Q: What is the target, and where does the binder sit on it?

A: The target is the FlgN protein from Gemmatimonadaceae, possibly just one domain of it. The binder, a nanobody, is modelled against a site formed by two helical stretches. All the structures and binding outcomes here are computed, and none is measured.

Q: The target sequence is: MPELPPEQRPRLMTPARGASATADARPRHPLEDSDHLAWQATAAVRLLERFGAQLLVALDAVGRGDDPALDAALLERDRLVVQLEPLLAALAEARALVRDWPAAPSASSNASQQAVALILAPVDDALQHAQLLHKRLADETREVIARRTQSPAPVRRGGRGGSVALVR

The starting nanobody is: QVQLQESGGGLVQAGGSLRLSCKASGIISSIYIMTWYRQAPGKERELVALIYSTGLTTTVDSVKGRFTISRDNVQNTVYLEMNNLKPEDTAVYYCNAFLGKTGAQYWGQGTQVTVSS

Modelled complex:
């Protein structure tokens, strides 16, 4: 997977900024509706956990040589990525808005950043766990390929579509 | 360090039910996922069900609707309720703990489930 610099990541949910509009046109502070932010974080965690579950199903399928099960797990993983991307982007924007919120005393800004960090901590944990499983899938796939390279028959080329290539 | 102890296996007639338990001990606060696997004679080990520390569960299609994974956080025990058992469910069932920060895994010794026709 190519790694994009942070400033070049897609902006699927960039809020419009009114330069001279009324106060109602500026973005709302993320903590103004902290229940909505918490709902978004919970939704993201649940999707990340489903994503991780499909990685575990894929790992099991690789170990058993079950190509149909592998293909199905990777297809579902890809469907979950489509749902995750806009949600994770929205949560990242909320974190950036708090960090960059204008005209706040530094103590008030720190408290707001800490509050958002607490709400989003389960998302960060879920992402870390998903990354560990993703790396493990890549490692196990590499081991299978390496073992088949030492046999008389060439290793079968890996998964379907770009998702398996992204495990690299 | 996590230690896992499975129990609840045995012999049961087709259509019957069993409840497997996996008690975790040691430094259990770092466990992120608890998983049941099974291995039938002559077959590869396969995933059956998993539960996250958040309570989210997943079961594989072959047992969906028949098996339910659940957790008791007071007892630090994960359960696999197995209903409408079939001879193809005959296997050694293993409990696995996946630690989120390190990626380390711990396995129990396994418990035998035998379903007679």
């Amino acid at each position: 997977m190519p790694e994009l610099p942070p400033e070049q990541r897609p902006r699927l949910m960039t809020p419009a900024r009114g330069a001279s509009a009324t106060a109602d046109a500026r973005p709302r502070h993320p903590l103004e509706d902290s229940d909505h932010l918490a709902w978004q974080a919970t939704a993201a965690v649940r999707l990340l956990e489903r994503f991780g579950a499909q990685l575990l199903v894929a790992l099991d399928a690789v170990g058993r040589g079950d190509d149909p099960a592998l293909d199905a797990a990777l297809l579902e993983r890809d469907r979950l990525v489509v749902q995750l991307e806009p949600l994770l982007a929205a949560l990242a924007e909320a974190r950036a808005l708090v960090r960059d919120w204008p005209a706040a005393p530094s103590a008030s800004s720190n408290a707001s950043q800490q509050a958002v960090a607490l709400i989003l901590a389960p998302v960060d944990d879920a992402l870390q766990h998903a990354q560990l499983l993703h790396k493990r899938l890549a490692d196990e796939t590499r081991e299978v390929i390496a073992r088949r390279t030492q046999s008389p028959a060439p290793v079968r080329r890996g998964g379907r579509g770009g998702s398996v290539a992204l495990v690299r | 360090q996590v230690q896992l102890q499975e129990s609840g296996g045995g012999l049961v007639q087709a259509g019957g039910s069993l409840r497997l338990s996996c008690k975790a001990s040691g430094i259990i606060s770092s466990i992120y996922i608890m998983t049941w696997y099974r291995q039938a004679p002559g077959k590869e080990r396969e995933l059956v069900a998993l539960i996250y520390s958040t309570g989210l569960t997943t079961t594989v299609d072959s047992v969906k609707g028949r098996f339910t994974i659940s957790r008791d956080n007071v007892q630090n025990t994960v359960y696999l309720e197995m209903n409408n058992l079939k001879p193809e469910d005959t296997a050694v069932y293993y409990c696995n703990a996946f630690l989120g920060k390190t990626g380390a895994q711990y396995w129990g010794q396994g418990t035998q489930v035998t379903v007679s026709s």

With each chain numbered sequentially, how do they meet?

A: The binder's CDR2 gathers Tyr52, Thr54 and Leu56 around target Glu49. The target has its own Leu56, which is covered by binder Ile33, Leu47 and Leu50. Binder Tyr32 rests on target His129, and binder Phe98 on target Leu133. This design is the first baseline, meaning the best so far, on which each trial builds.

Q: What does L56S in the binder's CDR2 do?

A: Predicted affinity increases greatly, and this becomes the baseline. Leucine only lies against target Glu49, whereas serine keeps that contact and adds a hydrogen bond as the pose shifts. A small hydroxyl group probably suits the carboxylate better than a hydrocarbon does.

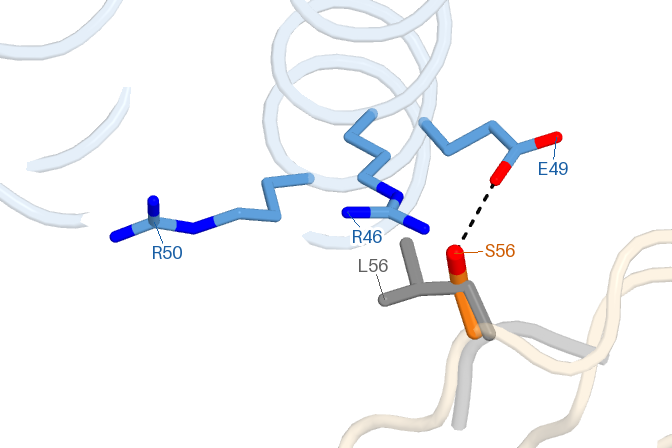
L56S, with the old side chain in gray, the new one in orange, and target Arg46, Glu49 and Arg50 in blue. The close-ups each come from a single predicted structure, whose polar contacts are dashed; some don't hold up in repeat predictions, and the text doesn't count them.

Q: How does G103A in CDR3 fare?

A: Predicted affinity decreases, so the swap is dropped. Glycine grazes target Leu132 and Arg136, while alanine grazes only Leu132. Such faint contacts do not really explain the loss.

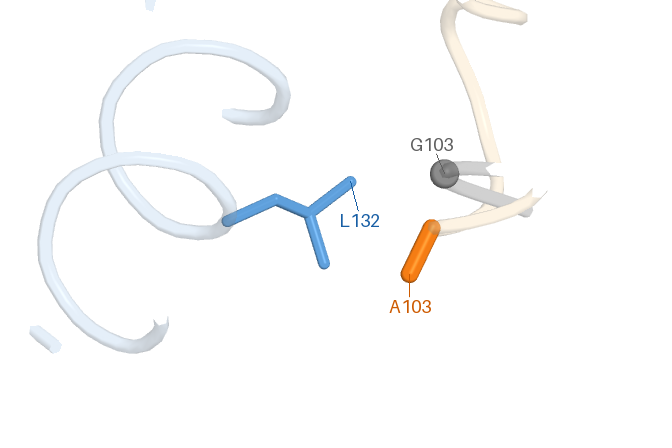
G103A beside target Leu132.

Q: And Y52N in CDR2?

A: It brings a large decrease in predicted affinity. Binder Tyr52 lies against target Glu49 and hydrogen bonds to the backbone of Glu49 and Ala53. With asparagine, no reliable binding arrangement emerges, perhaps because the shorter side chain cannot supply the ring's surface and reach.

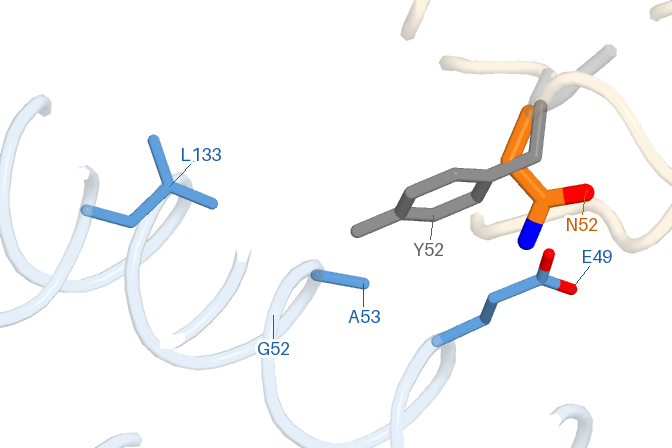
Y52N laid onto the baseline pose, with target Glu49, Gly52, Ala53 and Leu133.

Q: What about L50V, in the same loop?

A: Predicted affinity decreases sharply. Binder Leu50 touches both Ala53 and Leu56 of the target, but valine reaches only Leu56. Binder Leu47 picks up target Val57, which apparently does not make up for the shorter hydrophobic side chain.

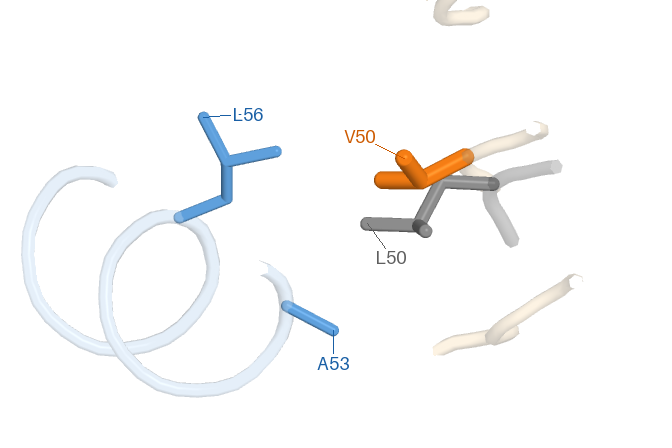
L50V with target Ala53 and Leu56.

Q: What comes of Y32H+I33L+T54L+F98A, across all three loops?

A: There is a large decrease in predicted affinity, and the binder cannot be placed with confidence. In the baseline, these residues meet target His129, Leu56, Glu49 and the Leu133 and Arg136 pair, respectively. The swaps remove a hydroxyl that bonds to Glu49 and a large aromatic ring, but no single one can be blamed.

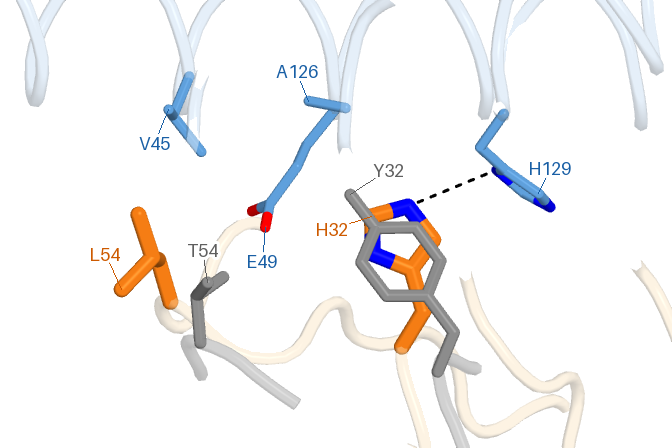
Y32H and T54L with target Val45, Glu49, Ala126 and His129.

Q: How does T58V in CDR2 turn out?

A: Predicted affinity decreases greatly, leaving no dependable pose. Binder Thr58 sits against target Ala53. Valine has nearly the same shape, which suggests that the hydroxyl matters, although the contact with Ala53 does not show why.

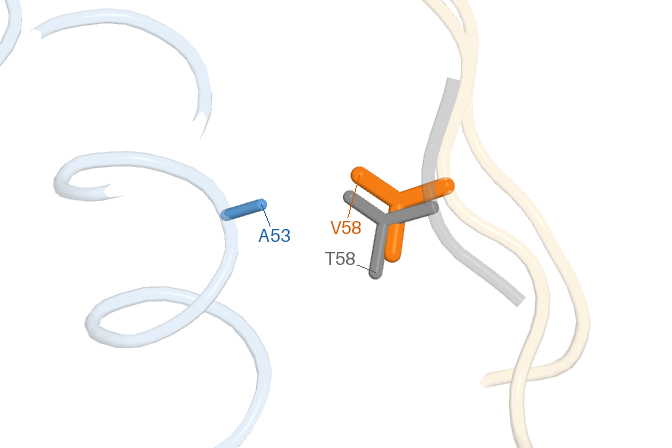
T58V next to target Ala53.

Q: What happens with I33V+Y52F+S56R+G103E?

A: Predicted affinity decreases steeply, and the binder's placement becomes uncertain. The set shortens a side chain touching target Leu56, removes two hydroxyls near target Glu49 and puts a charge near target Leu132 and Arg136. Arginine and glutamate might seem to complement the target's charges, but any such benefit is invisible in this combination.

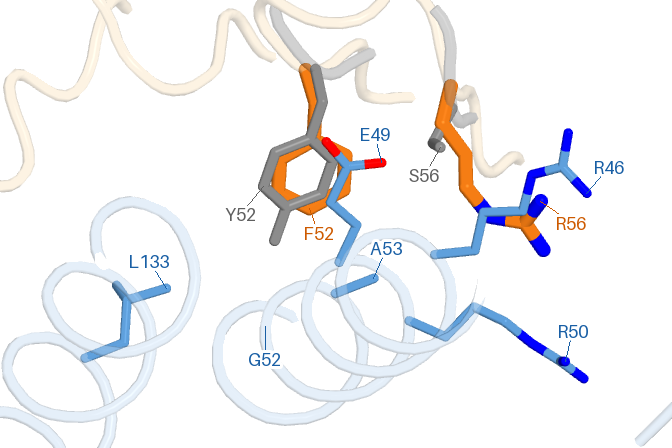
Y52F and S56R with target Arg46, Glu49, Arg50, Gly52, Ala53 and Leu133.

Q: And Y52H+S56N+F98W+G100H, in CDR2 and CDR3?

A: This trial gives a large decrease in predicted affinity, with no trustworthy pose. It replaces two hydrogen bonding partners of target Glu49. It also adds bulk where binder Phe98 meets target Leu133 and Arg136, and where binder Gly100 skims target His129 and Leu132. Lost bonds or crowding could be responsible.

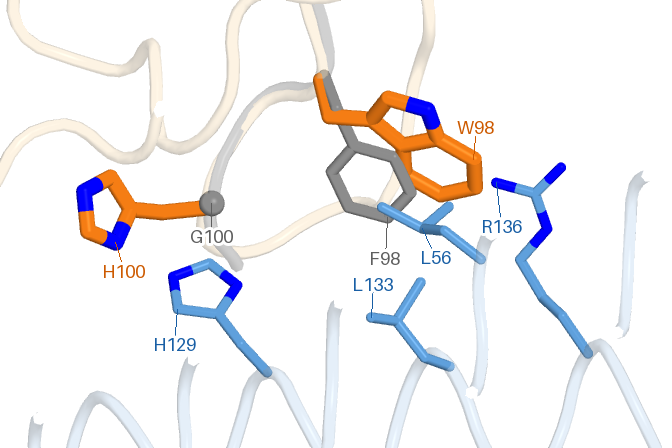
F98W and G100H laid onto the baseline pose, with target Leu56, His129, Leu133 and Arg136.

Q: What does T58P do?

A: Predicted affinity decreases greatly. Threonine's contact with target Ala53 gives way to an unresolved binding mode. Proline may distort the backbone, and like valine it lacks the hydroxyl, so both swaps fit a need for that group.

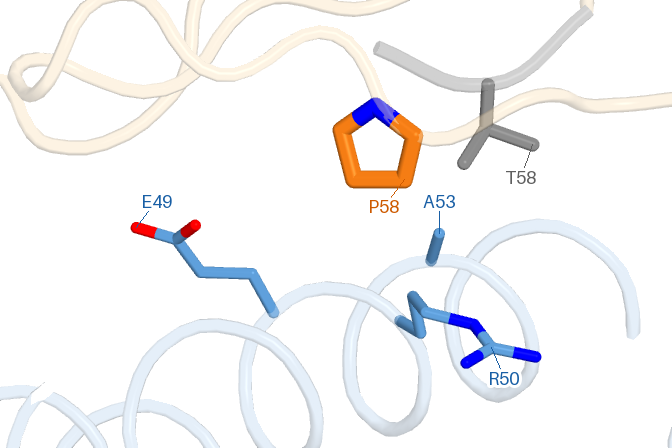
T58P with target Glu49, Arg50 and Ala53.

Q: How about Y32F+Y52T+T54I+F98Q?

A: Predicted affinity decreases sharply as the pose shifts. Binder Phe32 adds target Glu49 and Ala126 to its His129 contact, and binder Gln98 hydrogen bonds to target His129 and Arg136 instead of covering Leu133. Binder Thr52, Ser53 and the Ile54 backbone all bond to Glu49.

However, Tyr52's bonds to the target backbone disappear, as do binder Ser56's bond to Glu49 and the contacts of binder Thr58 and Glu44 with target Ala53 and Arg64. The new polar contacts seem a poor exchange for the original fit.

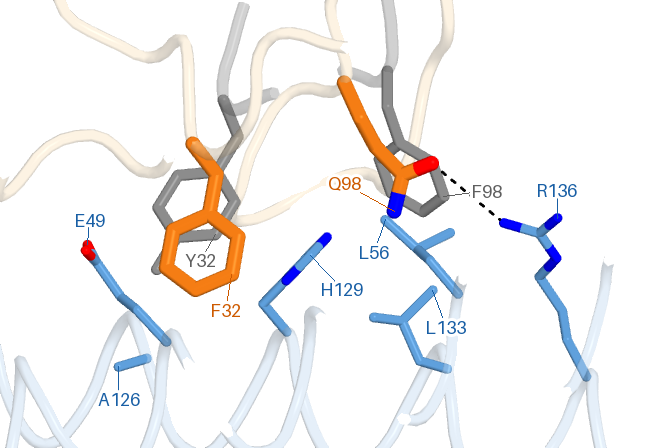
F98Q and Y32F with target Glu49, Leu56, Ala126, His129, Leu133 and Arg136.

Q: What is the result of F98I in CDR3?

A: Predicted affinity increases, and the swap joins L56S in the baseline. Phenylalanine rests on target Leu133 and Arg136, whereas isoleucine, in a shifted pose, meets target Leu56. The branched aliphatic side chain probably fits well into the hydrophobic cluster already around that leucine.

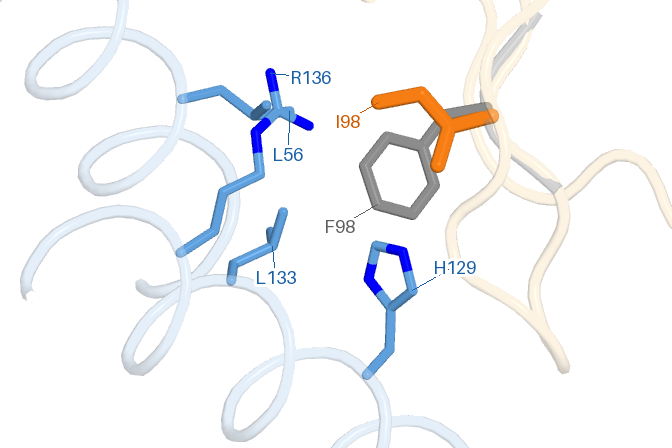
F98I with target Leu56, His129, Leu133 and Arg136.

Q: What follows from T54S+G100R+K101R+G103A?

A: An increase in predicted affinity, so all four swaps enter the baseline. Binder Ser54 keeps the hydrogen bond to target Glu49 without threonine's packing, while binder Arg100 and Arg101 only brush target His129 and Leu132, respectively. Where Gly103 hardly reaches target Leu132, Ala103 nestles against His129 and Leu132, and its backbone bonds to target Arg136.

That is the clearest change in contacts, yet G103A alone decreases predicted affinity on an earlier baseline. Its value may depend on Ile98 or the accompanying swaps, so the credit belongs to the set.

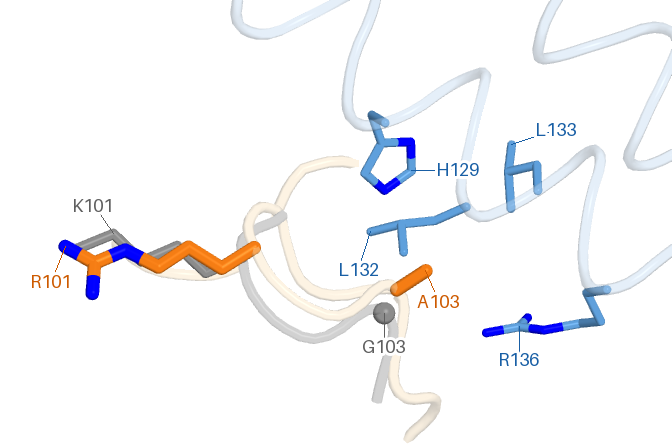
G103A and K101R with target His129, Leu132, Leu133 and Arg136.

Q: How does Y32F+Y52N+I98K+L99M compare?

A: Predicted affinity decreases greatly, and no convincing pose remains. In the baseline, binder Tyr32 and the Leu99 backbone engage target His129. The set alters both residues, repeats the unfavorable Y52N and puts a charge where binder Ile98 meets target Leu56. The latter two are plausible causes, though this trial cannot separate them.

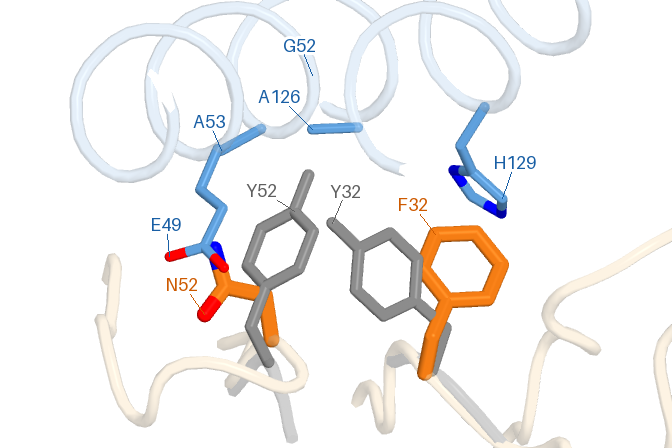
Y32F and Y52N laid onto the baseline pose, with target Glu49, Gly52, Ala53, Ala126 and His129.

Q: What does S56N do by itself?

A: Predicted affinity is about unchanged, so serine stays. In this baseline, binder Ser56 touches target Glu49 without its earlier hydrogen bond. Asparagine keeps the contact and bonds to both Glu49 and the backbone of target Arg46. Those bonds may only repay the cost of displacing water.

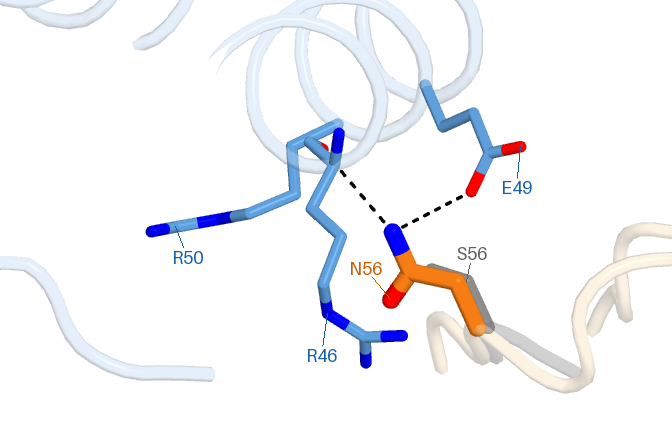
S56N with target Arg46, Glu49 and Arg50.

Q: And L99F in CDR3?

A: The swap decreases predicted affinity and is not kept. Either residue hydrogen bonds to target His129 through its own backbone, so the contacts leave the difference unexplained.

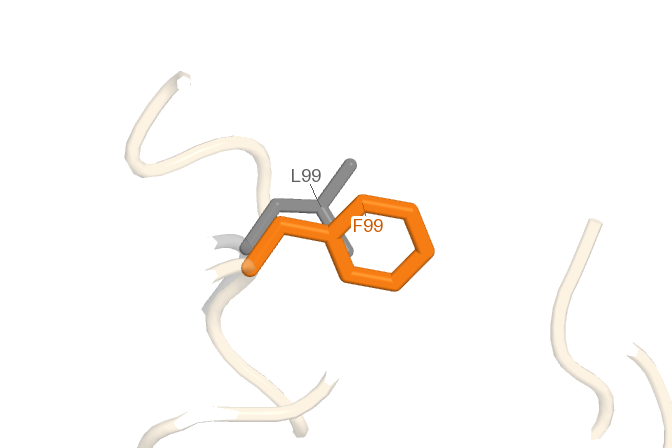
L99F, with no target residue close enough to be drawn.

Q: What happens with Y52D?

A: Predicted affinity decreases steeply, with no credible placement of the binder. Aspartate lacks the ring that lies on target Glu49 and brings a negative charge near it. Repulsion may contribute, but neutral asparagine also fares badly, so losing tyrosine's shape and bonds is the likelier common cause.

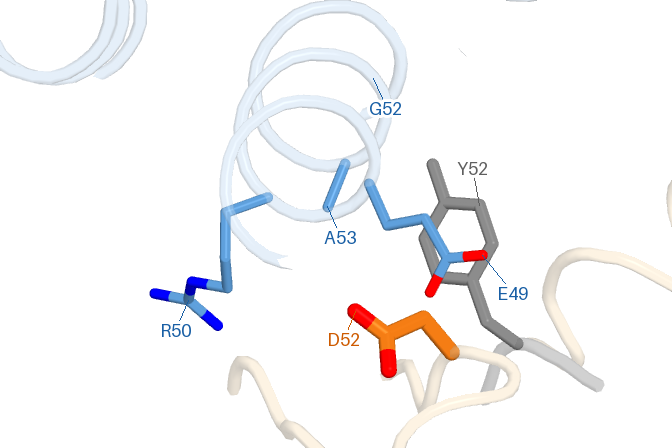
Y52D with target Glu49, Arg50, Gly52 and Ala53.

Q: How does Q105E in CDR3 fare?

A: Predicted affinity holds roughly steady, and the baseline keeps glutamine. A glancing contact with target Arg136 becomes a salt bridge. Such a pair may add little at the rim of an interface, where water competes for both charges.

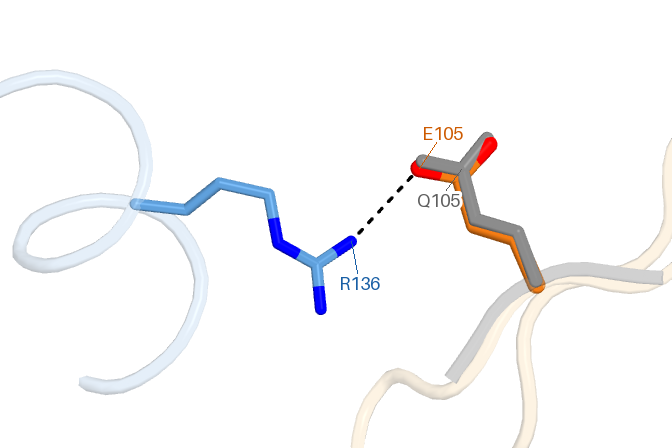
Q105E beside target Arg136.

Q: Which design is best overall?

A: The one carrying T54S+L56S+F98I+G100R+K101R+G103A. Its predicted affinity is far above that of the start, and its interface is modelled with confidence.

Its sequence is: QVQLQESGGGLVQAGGSLRLSCKASGIISSIYIMTWYRQAPGKERELVALIYSSGSTTTVDSVKGRFTISRDNVQNTVYLEMNNLKPEDTAVYYCNAILRRTAAQYWGQGTQVTVSS

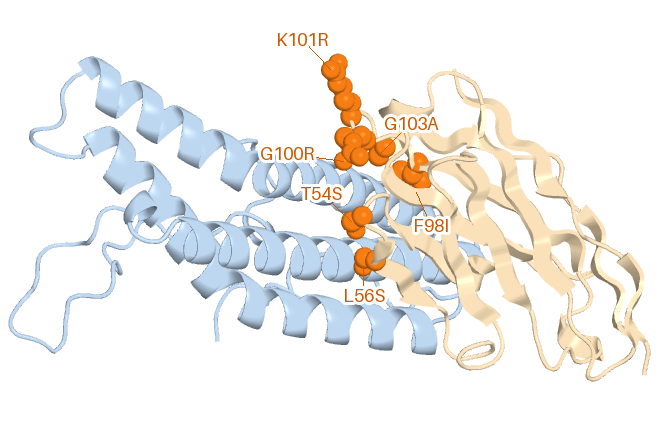
The whole final complex, with the target in pale blue, the binder in pale orange and side chains that differ from the start as orange spheres.

Q: What does this target want from a binder?

A: Around target Glu49 and Ala53, the predictions favor binder Tyr52 bonding to the helix backbone, threonine at 58, and small polar side chains at 54 and 56. Around target Leu56, they favor an aliphatic cluster of binder Ile33, Leu47, Leu50 and Ile98. The framework also meets target Asp60 through Leu47 and target Arg64 through Glu44 and Glu46, though no trial varies those positions.

On the other helix, the favored design holds target His129 with binder Tyr32, Ile33 and the Leu99 backbone. Binder Ala103 reaches target His129, Leu132 and Arg136, but is favored only in company with other swaps.

The predictions argue against replacing binder Tyr52 or Thr58, shortening Leu50, or putting leucine at 56 or phenylalanine at 99. An extra hydrogen bond or salt bridge does not necessarily increase predicted affinity, especially when the fit around target Glu49 and Ala53 is disturbed.